The target is large ribosomal subunit protein bL17 from Flavobacteriales incertae sedis.

Target sequence: MRHKKKINHLGRKVGHRKNLIANMACSLITNKSNSINTTLSKAKELRKFIEPLFTISKNNNTHSHRILFSYLKSKFAIYHLFKNITPKIIERYGGYTRIIKIGSRLGDGAKTAIIELVV

Starting antibody Fv, numbered sequentially along each chain: VH: EVQLVESGGGVVQPGRSLRLSCAASGFTLSNSYMHWVRQAPGKGLEWVAVIWGVGGFKYYADSVKGRFTISRDNSKSTLYLQMNNLRAEDTAVYYCARNSYYPSGGRYGPRYHIFYWGQGTLVTVSS VL: QSVLTQPPSVSAAPGQKVTISCSGSSSNVGSGRVSWYQQLPGTAPKLLIYDNNRRPSGIPDRFSGSKSGTSATLGITGLQTGDEADYYCGTREKGKMNRVFGGGTKLTVL

Co-folded model of the target and the binder:
């Protein structure tokens, strides 16, 4: 019983981190600039998460919708992806995003970056 | 084998409507990027419209936007072009066309080039 | 008026080589991938070259394609009388789902 609670607590912490990256991916897809300002670490993590999803989006079929939903958890983001993002990237084969390093924050010294769609 | 067969062309007066059909076989229509491309007599190729994906997303050339509608019936494996308010400059052979897809091997998705063409159907808009 | 510029005609004798140019801009040929189509008289277009320099199955290697900057080139060697046709280049505009074509080049084999 106690091991299950500890495992569930750790599972929730991992789930919250995956939900954070998924929410960032949905934001990248849906915001007007297709760009996010975040830490360099999170930008790199987001790139690894979203680049395969952009590839999958080129095949707009039922299978692709199921896969995309399993990662993004947002039907609105998926609609926006197929309608507005896929046309911009259809001829690319990887390299759909770029990361621009900005520098360190004054407060905690964390390295910051912009991750954005390459059109 | 991929086959595309257009029909429904003919002679119509300006301002009238016409619907073109394209019978498709050898592939799944709903997963495909399908185009209409036209060619005026003695002239070059002009892209008209595309429909793609399960959601049936559509994009049109400016010259036909608001007058033409691309659509499909996946159960009949048929692509359509509804042409309203026809003009003399719409006179052309109309081709049904399809992209291909990359196989595996580091690339994934449609080849964003037209690989397959139908034989065409002639639309003449004249008084 | 075509978006992409091609010479209106080219000619050469059987067995010779010709090239056909296709000139565009940074927003089409420069950013996209170029395809080439052969249209024999009275027929539908047929794909010759895709992805700038790839041949689909069944197209002989005497047809070749290349791209540099905002210009693309179709090369045809060992010309045959059956190569007389109109040739079109095509690509898409950056960020769009359209196709844009050249005005076509009539090849005459003399």
């Amino acid at each position: 019983m106690r091991h299950k609670k500890k495992i569930n607590h750790l599972g929730r912490k991992v789930g919250h981190r995956k939900n954070l990256i998924a929410n960032m991916a949905c934001s990248l897809i849906t915001n007007k600039s297709n760009s996010i300002n975040t830490t360099l670490s999170k930008a790199k993590e987001l790139r690894k998460f979203i680049e395969p999803l952009f590839t999958i989006s080129k095949n707009n079929n039922t299978h692709s919708h199921r896969i995309l939903f399993s990662y993004l958890k947002s039907k609105f983001a998926i609609y926006h992806l197929f309608k507005n993002i896929t046309p911009k990237i259809i001829e690319r084969y990887g390299g759909y995003t770029r990361i621009i390093k900005i520098g360190s924050r004054l407060g905690d010294g964390a390295k910051t970056a912009i991750i954005e769609l390459v059109v | 084998e991929v086959q595309l067969v257009e029909s429904g062309g003919g002679v119509v007066q300006p301002g009238r409507s016409l619907r073109l059909s394209c019978a498709a076989s050898g592939f799944t229509l709903s997963n495909s990027y399908m185009h209409w491309v036209r060619q005026a007599p003695g002239k070059g190729l002009e892209w008209v419209a595309v429909i793609w994906g399960v959601g049936g997303f559509k994009y049109y050339a400016d010259s036909v936007k608001g007058r033409f509608t691309i659509s499909r019936d996946n159960s009949k494996s048929t692509l359509y072009l509804q042409m309203n308010n026809l003009r003399a400059e719409d006179t052309a052979v109309y081709y049904c066309a399809r992209n291909s897809y990359y196989p595996s091997g580091g690339r994934y998705g449609p080849r964003y080039h037209i690989f397959y063409w139908g034989q065409g159907t002639l639309v003449t808009v004249s008084s | 008026q075509s978006v992409l510029t091609q010479p209106p005609s080219v000619s050469a004798a059987p067995g010779q080589k010709v090239t056909i140019s296709c000139s565009g801009s940074s927003s089409n040929v420069g950013s996209g991938r170029v395809s080439w189509y052969q249209q024999l008289p009275g027929t539908a277009p047929k794909l010759l070259i895709y992805d700038n320099n790839r041949r689909p199955s069944g197209i002989p290697d005497r047809f070749s394609g290349s791209k540099s900057g905002t210009s693309a080139t179709l090369g045809i060697t060992g010309l045959q009388t059956g190569d007389e046709a109109d040739y079109y280049c095509g690509t898409r505009e950056k960020g769009k789902m359209n196709r844009v074509f050249g005005g076509g080049t009539k090849l005459t084999v003399l």

All structures and binding effects here are inferred by computation, not observed in experiments.

## Round 1: VH F57L

VH F57, in CDR-H2 of the starting reference, lies against target Y79, F82 and K83. Scored the F57L variant; the predicted verdict is inconsequential, and the reference stands. Leucine reaches the same residues, although VH P110 loses touch with target K58. This helical patch seems to accept aliphatic as well as aromatic bulk.

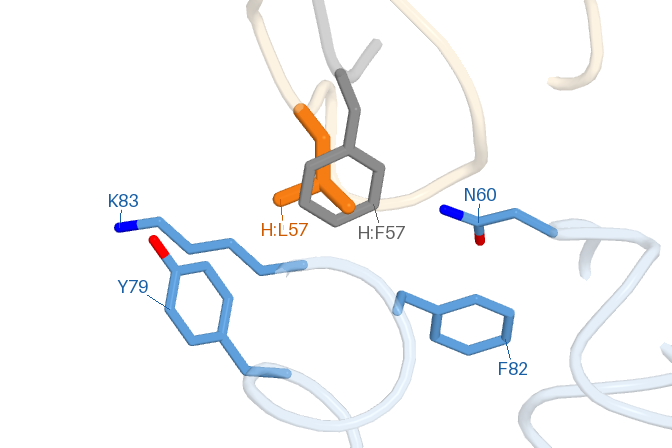
VH F57L near target Y79, F82 and K83, with the old side chain gray, the new one orange and target residues blue. Each close-up shows one of several predicted models, with close polar atoms joined by dashes; the discussion ignores those that don't recur across predictions.

## Round 2: VH P110K

VH P110, in CDR-H3, rests on target K58 and I90. With P110K under evaluation, the result is a looser predicted binder than the reference, so proline stays. The variant has no reliable placement on the target, leaving its contacts unknown. Lysine may loosen the loop or put a positive charge too near target K58.

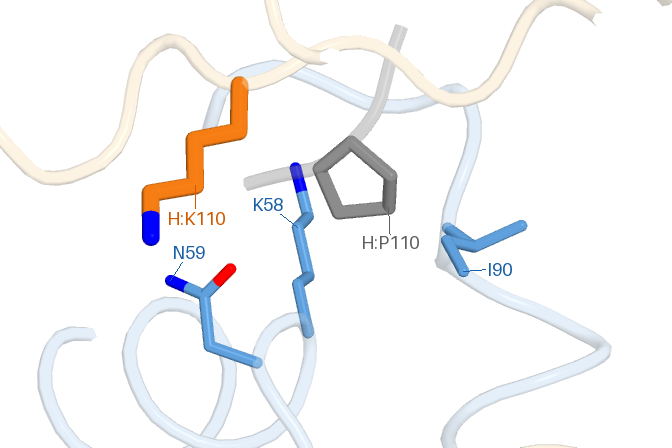
VH P110K with target K58, N59 and I90.

## Round 3: VL R92K

VL R92, in CDR-L3, hydrogen-bonds to the backbone of target P87 and leans on target I90 and E91. The likely effect of R92K is that binding gets much stronger, and the variant becomes the reference. Lysine keeps all these interactions, so the contacts do not explain the gain. Its smaller charged tip may fit more easily beside the acidic target E91.

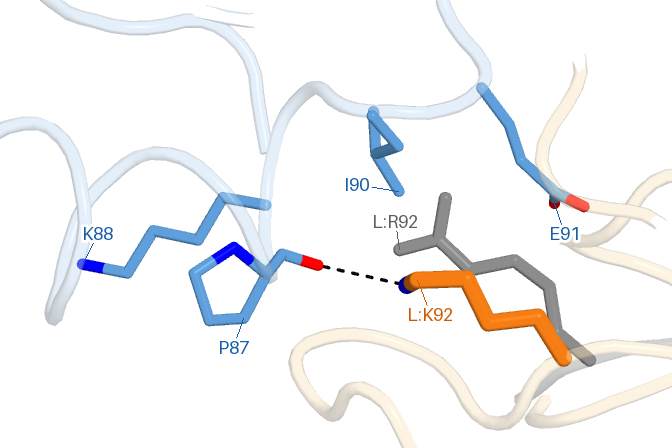
VL R92K with target P87, I90 and E91.

## Round 4: VH Y101H

VH Y101, in CDR-H3, only grazes target N59 and N61 in the reference. Scored Y101H; the computed verdict is no appreciable change, and tyrosine is kept. Histidine makes no lasting contact with the target, which suggests that the grazing contributes little.

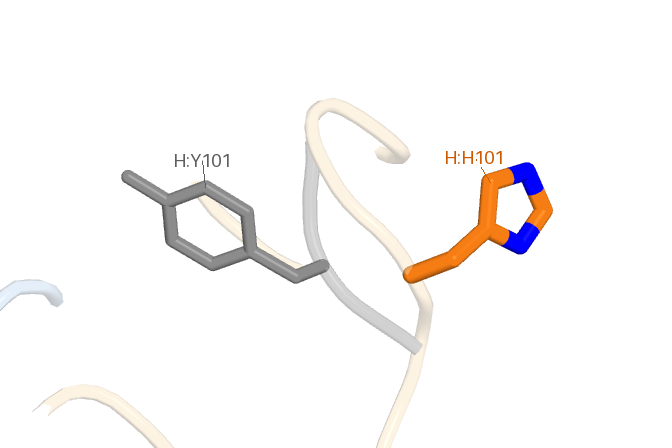
VH Y101H, with the old binder overlaid on the new pose and no target residue near enough to draw.

## Round 5: VH Y112F

VH Y112, in CDR-H3, sits against target I90. Evaluating Y112F gives a far looser predicted binder than the reference, and the substitution is dropped. Phenylalanine still meets target I90, while VH P110 loses contact with target N59. The missing hydroxyl has no evident partner on the target, so it may instead help hold the loop in shape.

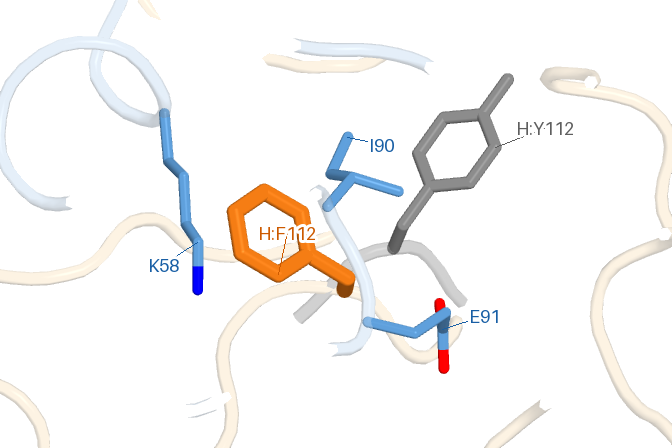
VH Y112F with target K58, I90 and E91.

## Round 6: VH V54I

VH V54, in CDR-H2, touches target N61 and H65. The expected effect of V54I is that binding gets neither stronger nor weaker, so valine remains. Isoleucine contacts target N61 and T62, and its backbone hydrogen-bonds to that of target N60. The extra carbon apparently fits, but one set of contacts replaces another without net benefit.

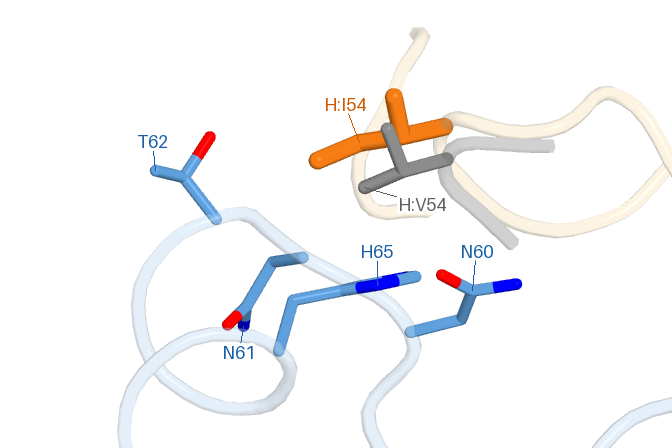
VH V54I with target N60, N61, T62 and H65.

## Round 7: VH R111W and VL G32A

VH R111, in CDR-H3, lies along target Y93 and hydrogen-bonds to it, while VL G32, in CDR-L1, brushes target E91. Scored R111W with G32A; the predicted verdict is strongly detrimental, and neither is kept.

Tryptophan leaves target Y93 for K58 and I90, hydrogen-bonding to the K58 backbone, and alanine has no stable contact. VH Y108 shifts from target Y93 to T55 and N59, VH P110 loses target K58 and N59, and the VH V54 backbone gains a hydrogen bond to target N60. The rearrangement of CDR-H3 may be costly, but the two substitutions cannot be separated.

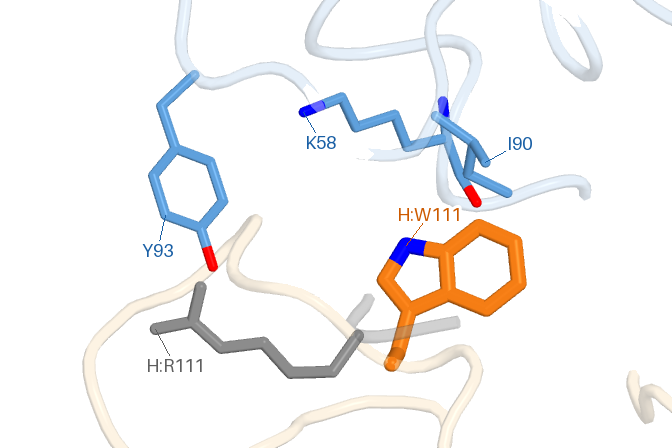
VH R111W with target K58, I90 and Y93.

## Round 8: VH N31F and VL G32E

VH N31, in CDR-H1, contacts target N61, and VL G32 skims target E91. When N31F and G32E are evaluated together, the modelled binder is much looser than the reference, which stays. Phenylalanine retains the contact with target N61, while the new glutamate lands near target E91. Repulsion is plausible, though untested alone. Both pairs that replace VL G32 fare badly, so losing glycine itself may also matter.

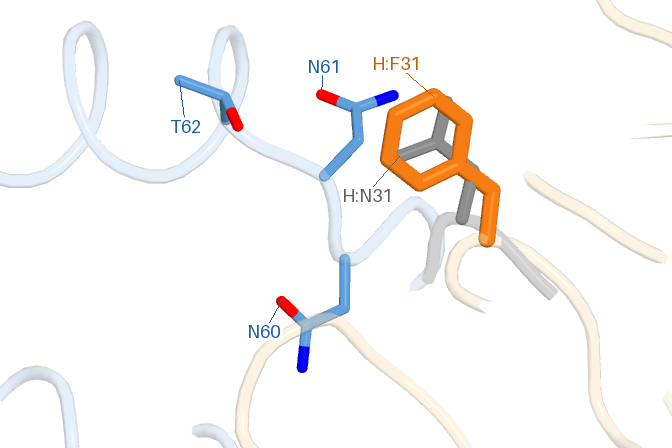
VH N31F with target N60, N61 and T62.

## Round 9: VH V54D and VL R33G

VH V54 rests on target N61 and H65. VL R33, in CDR-L1, lies against target E91 and Y93 and forms hydrogen bonds with E91 that involve both backbones. The likely effect of V54D with R33G is that binding gets far weaker, and both are discarded. The complex cannot be modelled with confidence. Either a charge replacing a nonpolar contact or the loss of arginine beside target E91 could be responsible.

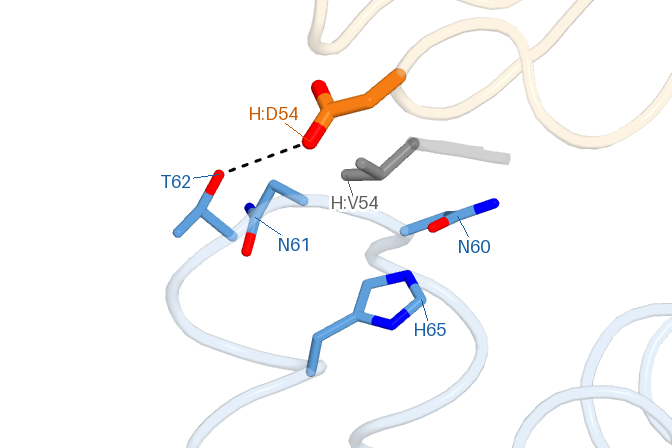
VH V54D with target N60, N61, T62 and H65.

## Round 10: VH G53Q and VL M97Y

VH G53, in CDR-H2, hardly reaches target N60, and VL M97, in CDR-L3, covers target T86 and P87. Scored G53Q with M97Y; the computed verdict is detrimental, so the reference holds.

Glutamine hydrogen-bonds to target N59 and the N60 backbone, and the VH V54 backbone also bonds to target N60. Tyrosine keeps methionine's partners, adds target I90 and hydrogen-bonds to the target F82 backbone. These additions do not explain the decline, and either larger residue might strain its loop.

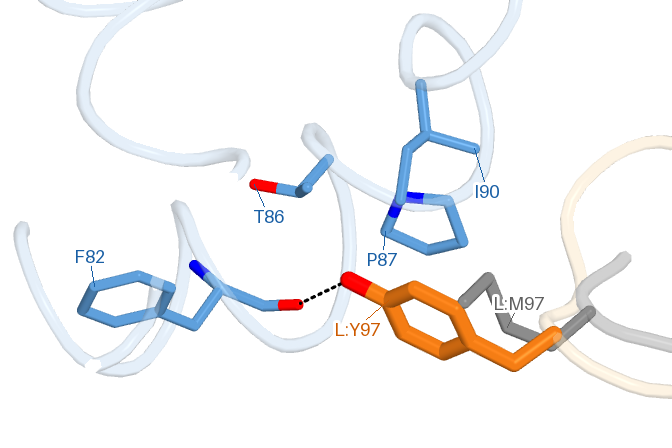
VL M97Y with target F82, T86, P87 and I90.

## Round 11: VH G55Y

VH G55, in CDR-H2, has no persistent contact with the target. Evaluation of G55Y yields a tighter predicted binder, which becomes the reference. Tyrosine hydrogen-bonds to target H65 and nestles against target H65, Y79 and F82. It probably fills space that glycine leaves empty, and a ring with a polar tip suits this aromatic cluster.

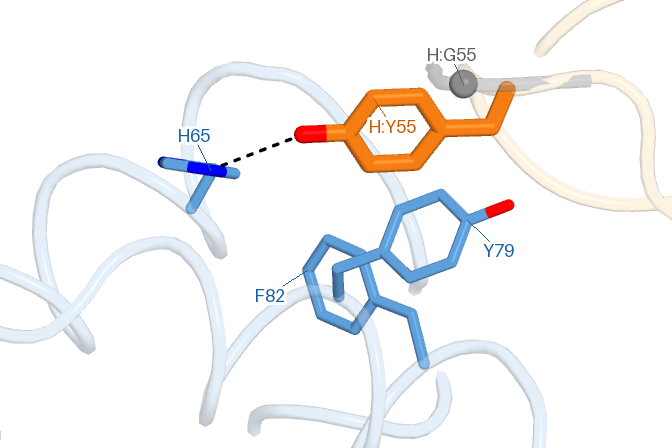
VH G55Y with target H65, Y79 and F82.

## Round 12: VH Y102V

VH Y102, in CDR-H3, makes no consistent contact with the target. The expected effect of Y102V is that binding stays about as strong, and it is not adopted. Valine also stays clear of the target, although VH R111 gains contact with target Y93. This position seems to contribute little directly.

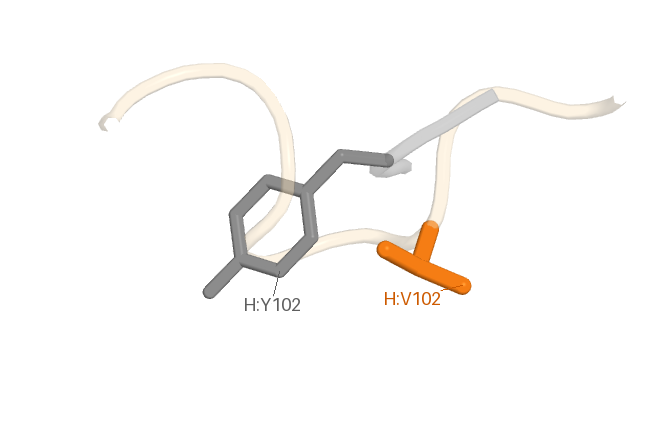
VH Y102V, with no target residue close enough to show.

## Round 13: VH N31T and VH Y112F

VH N31 now only brushes target N61, while VH Y112 still leans on target I90. Scored N31T with Y112F; the predicted verdict is detrimental, and neither carries forward. Threonine contacts target N61, and phenylalanine meets target I90 and E91. VH P110 loses target N59, and VL M97 loses target T86. Round 5 makes Y112F the likelier cause, while the effect of N31T alone is unknown.

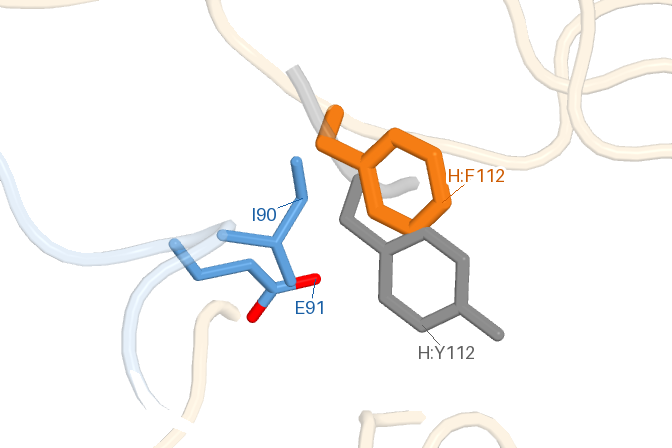
VH Y112F with target I90 and E91.

## Round 14: VH Y112N

VH Y112, lying against target I90, is now changed to asparagine. The evaluated variant is predicted to bind far more loosely than the reference, so tyrosine stays. Asparagine touches target I90 and E91, VH N31 settles against target N61, and VL M97 loses target T86. Neither a plain ring nor a small polar group replaces tyrosine, suggesting that both its bulk and its hydroxyl matter.

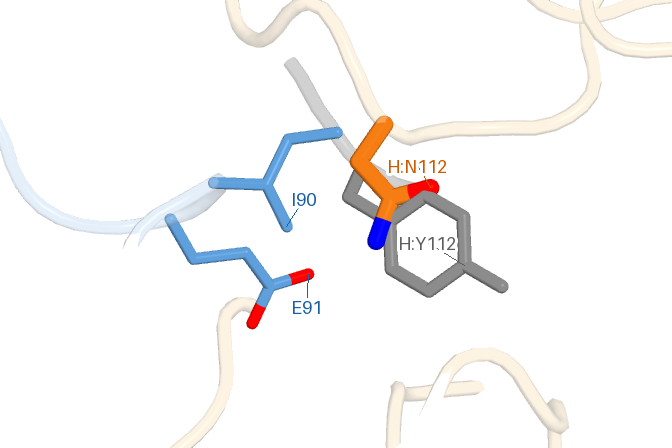
VH Y112N with target I90 and E91.

## Round 15: VH S104Y and VL G95N

VH S104, in CDR-H3, has no lasting target contact, and VL G95, in CDR-L3, grazes target P87 and K88. The likely effect of S104Y with G95N is that binding gets stronger, and the pair enters the reference. Asparagine rests against target K88, the new tyrosine forms no stable contact, and VL K94 loses target V119. A polar amide suits a lysine neighbour, but tyrosine could act through loop shape, so neither earns the credit alone.

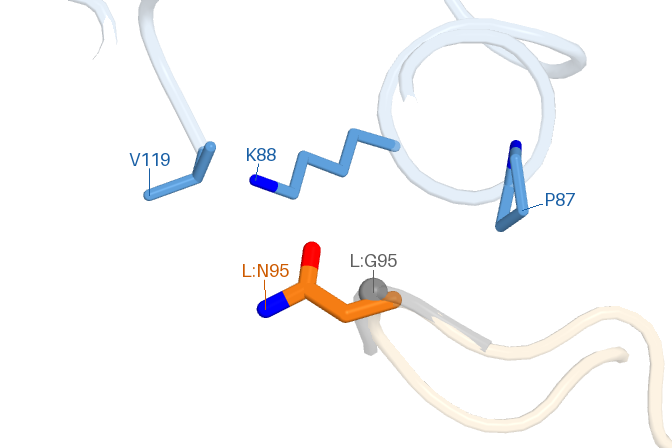
VL G95N with target P87, K88 and V119.

## The resulting design

The best design carries VH G55Y, VH S104Y, VL R92K and VL G95N. It is predicted to bind far more tightly than the start, with a confidently modelled interface.

Final sequence: VH: EVQLVESGGGVVQPGRSLRLSCAASGFTLSNSYMHWVRQAPGKGLEWVAVIWGVYGFKYYADSVKGRFTISRDNSKSTLYLQMNNLRAEDTAVYYCARNSYYPYGGRYGPRYHIFYWGQGTLVTVSS VL: QSVLTQPPSVSAAPGQKVTISCSGSSSNVGSGRVSWYQQLPGTAPKLLIYDNNRRPSGIPDRFSGSKSGTSATLGITGLQTGDEADYYCGTKEKNKMNRVFGGGTKLTVL

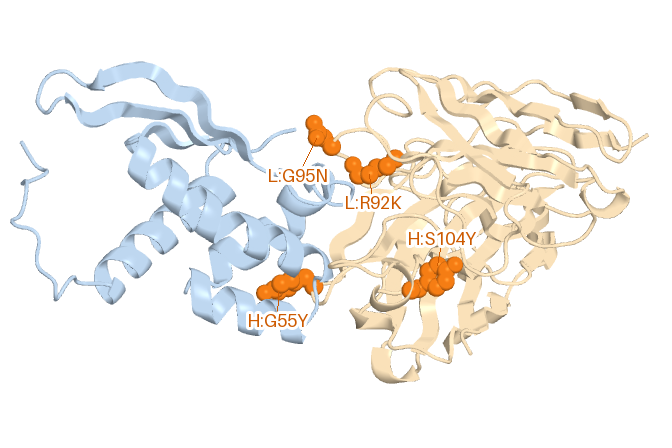
The whole final complex, with the target pale blue, the binder pale orange and side chains that differ from the start as orange spheres.

## What the target wants

Around target H65, Y79, F82 and K83, the predictions favor tyrosine at VH 55 and a sizeable hydrophobic residue, phenylalanine or leucine, at VH 57. Valine or isoleucine suits VH 54 beside target N60 and N61. VH W52 and Y33 add hydrogen bonds to target N60 and the target K58 backbone, respectively, though neither is varied.

Along target P87 to Y93, they favor lysine over arginine at VL 92 and tyrosine at VH 112 against target I90. VL R33 and R99 engage target E91, the latter through a salt bridge, while VH R111 and VL D51 hydrogen-bond to target Y93. VL M97 covers target T86 and P87, and VL N95, supported only together with VH Y104, meets target K88.

The predictions disfavor lysine in place of VH P110, next to target K58, and phenylalanine or asparagine at VH 112. Paired substitutions also caution, less firmly, against replacing VL G32, adding acid near target E91 or removing the arginines at VL 33 and VH 111. Extra contacts alone do not ensure stronger predicted binding.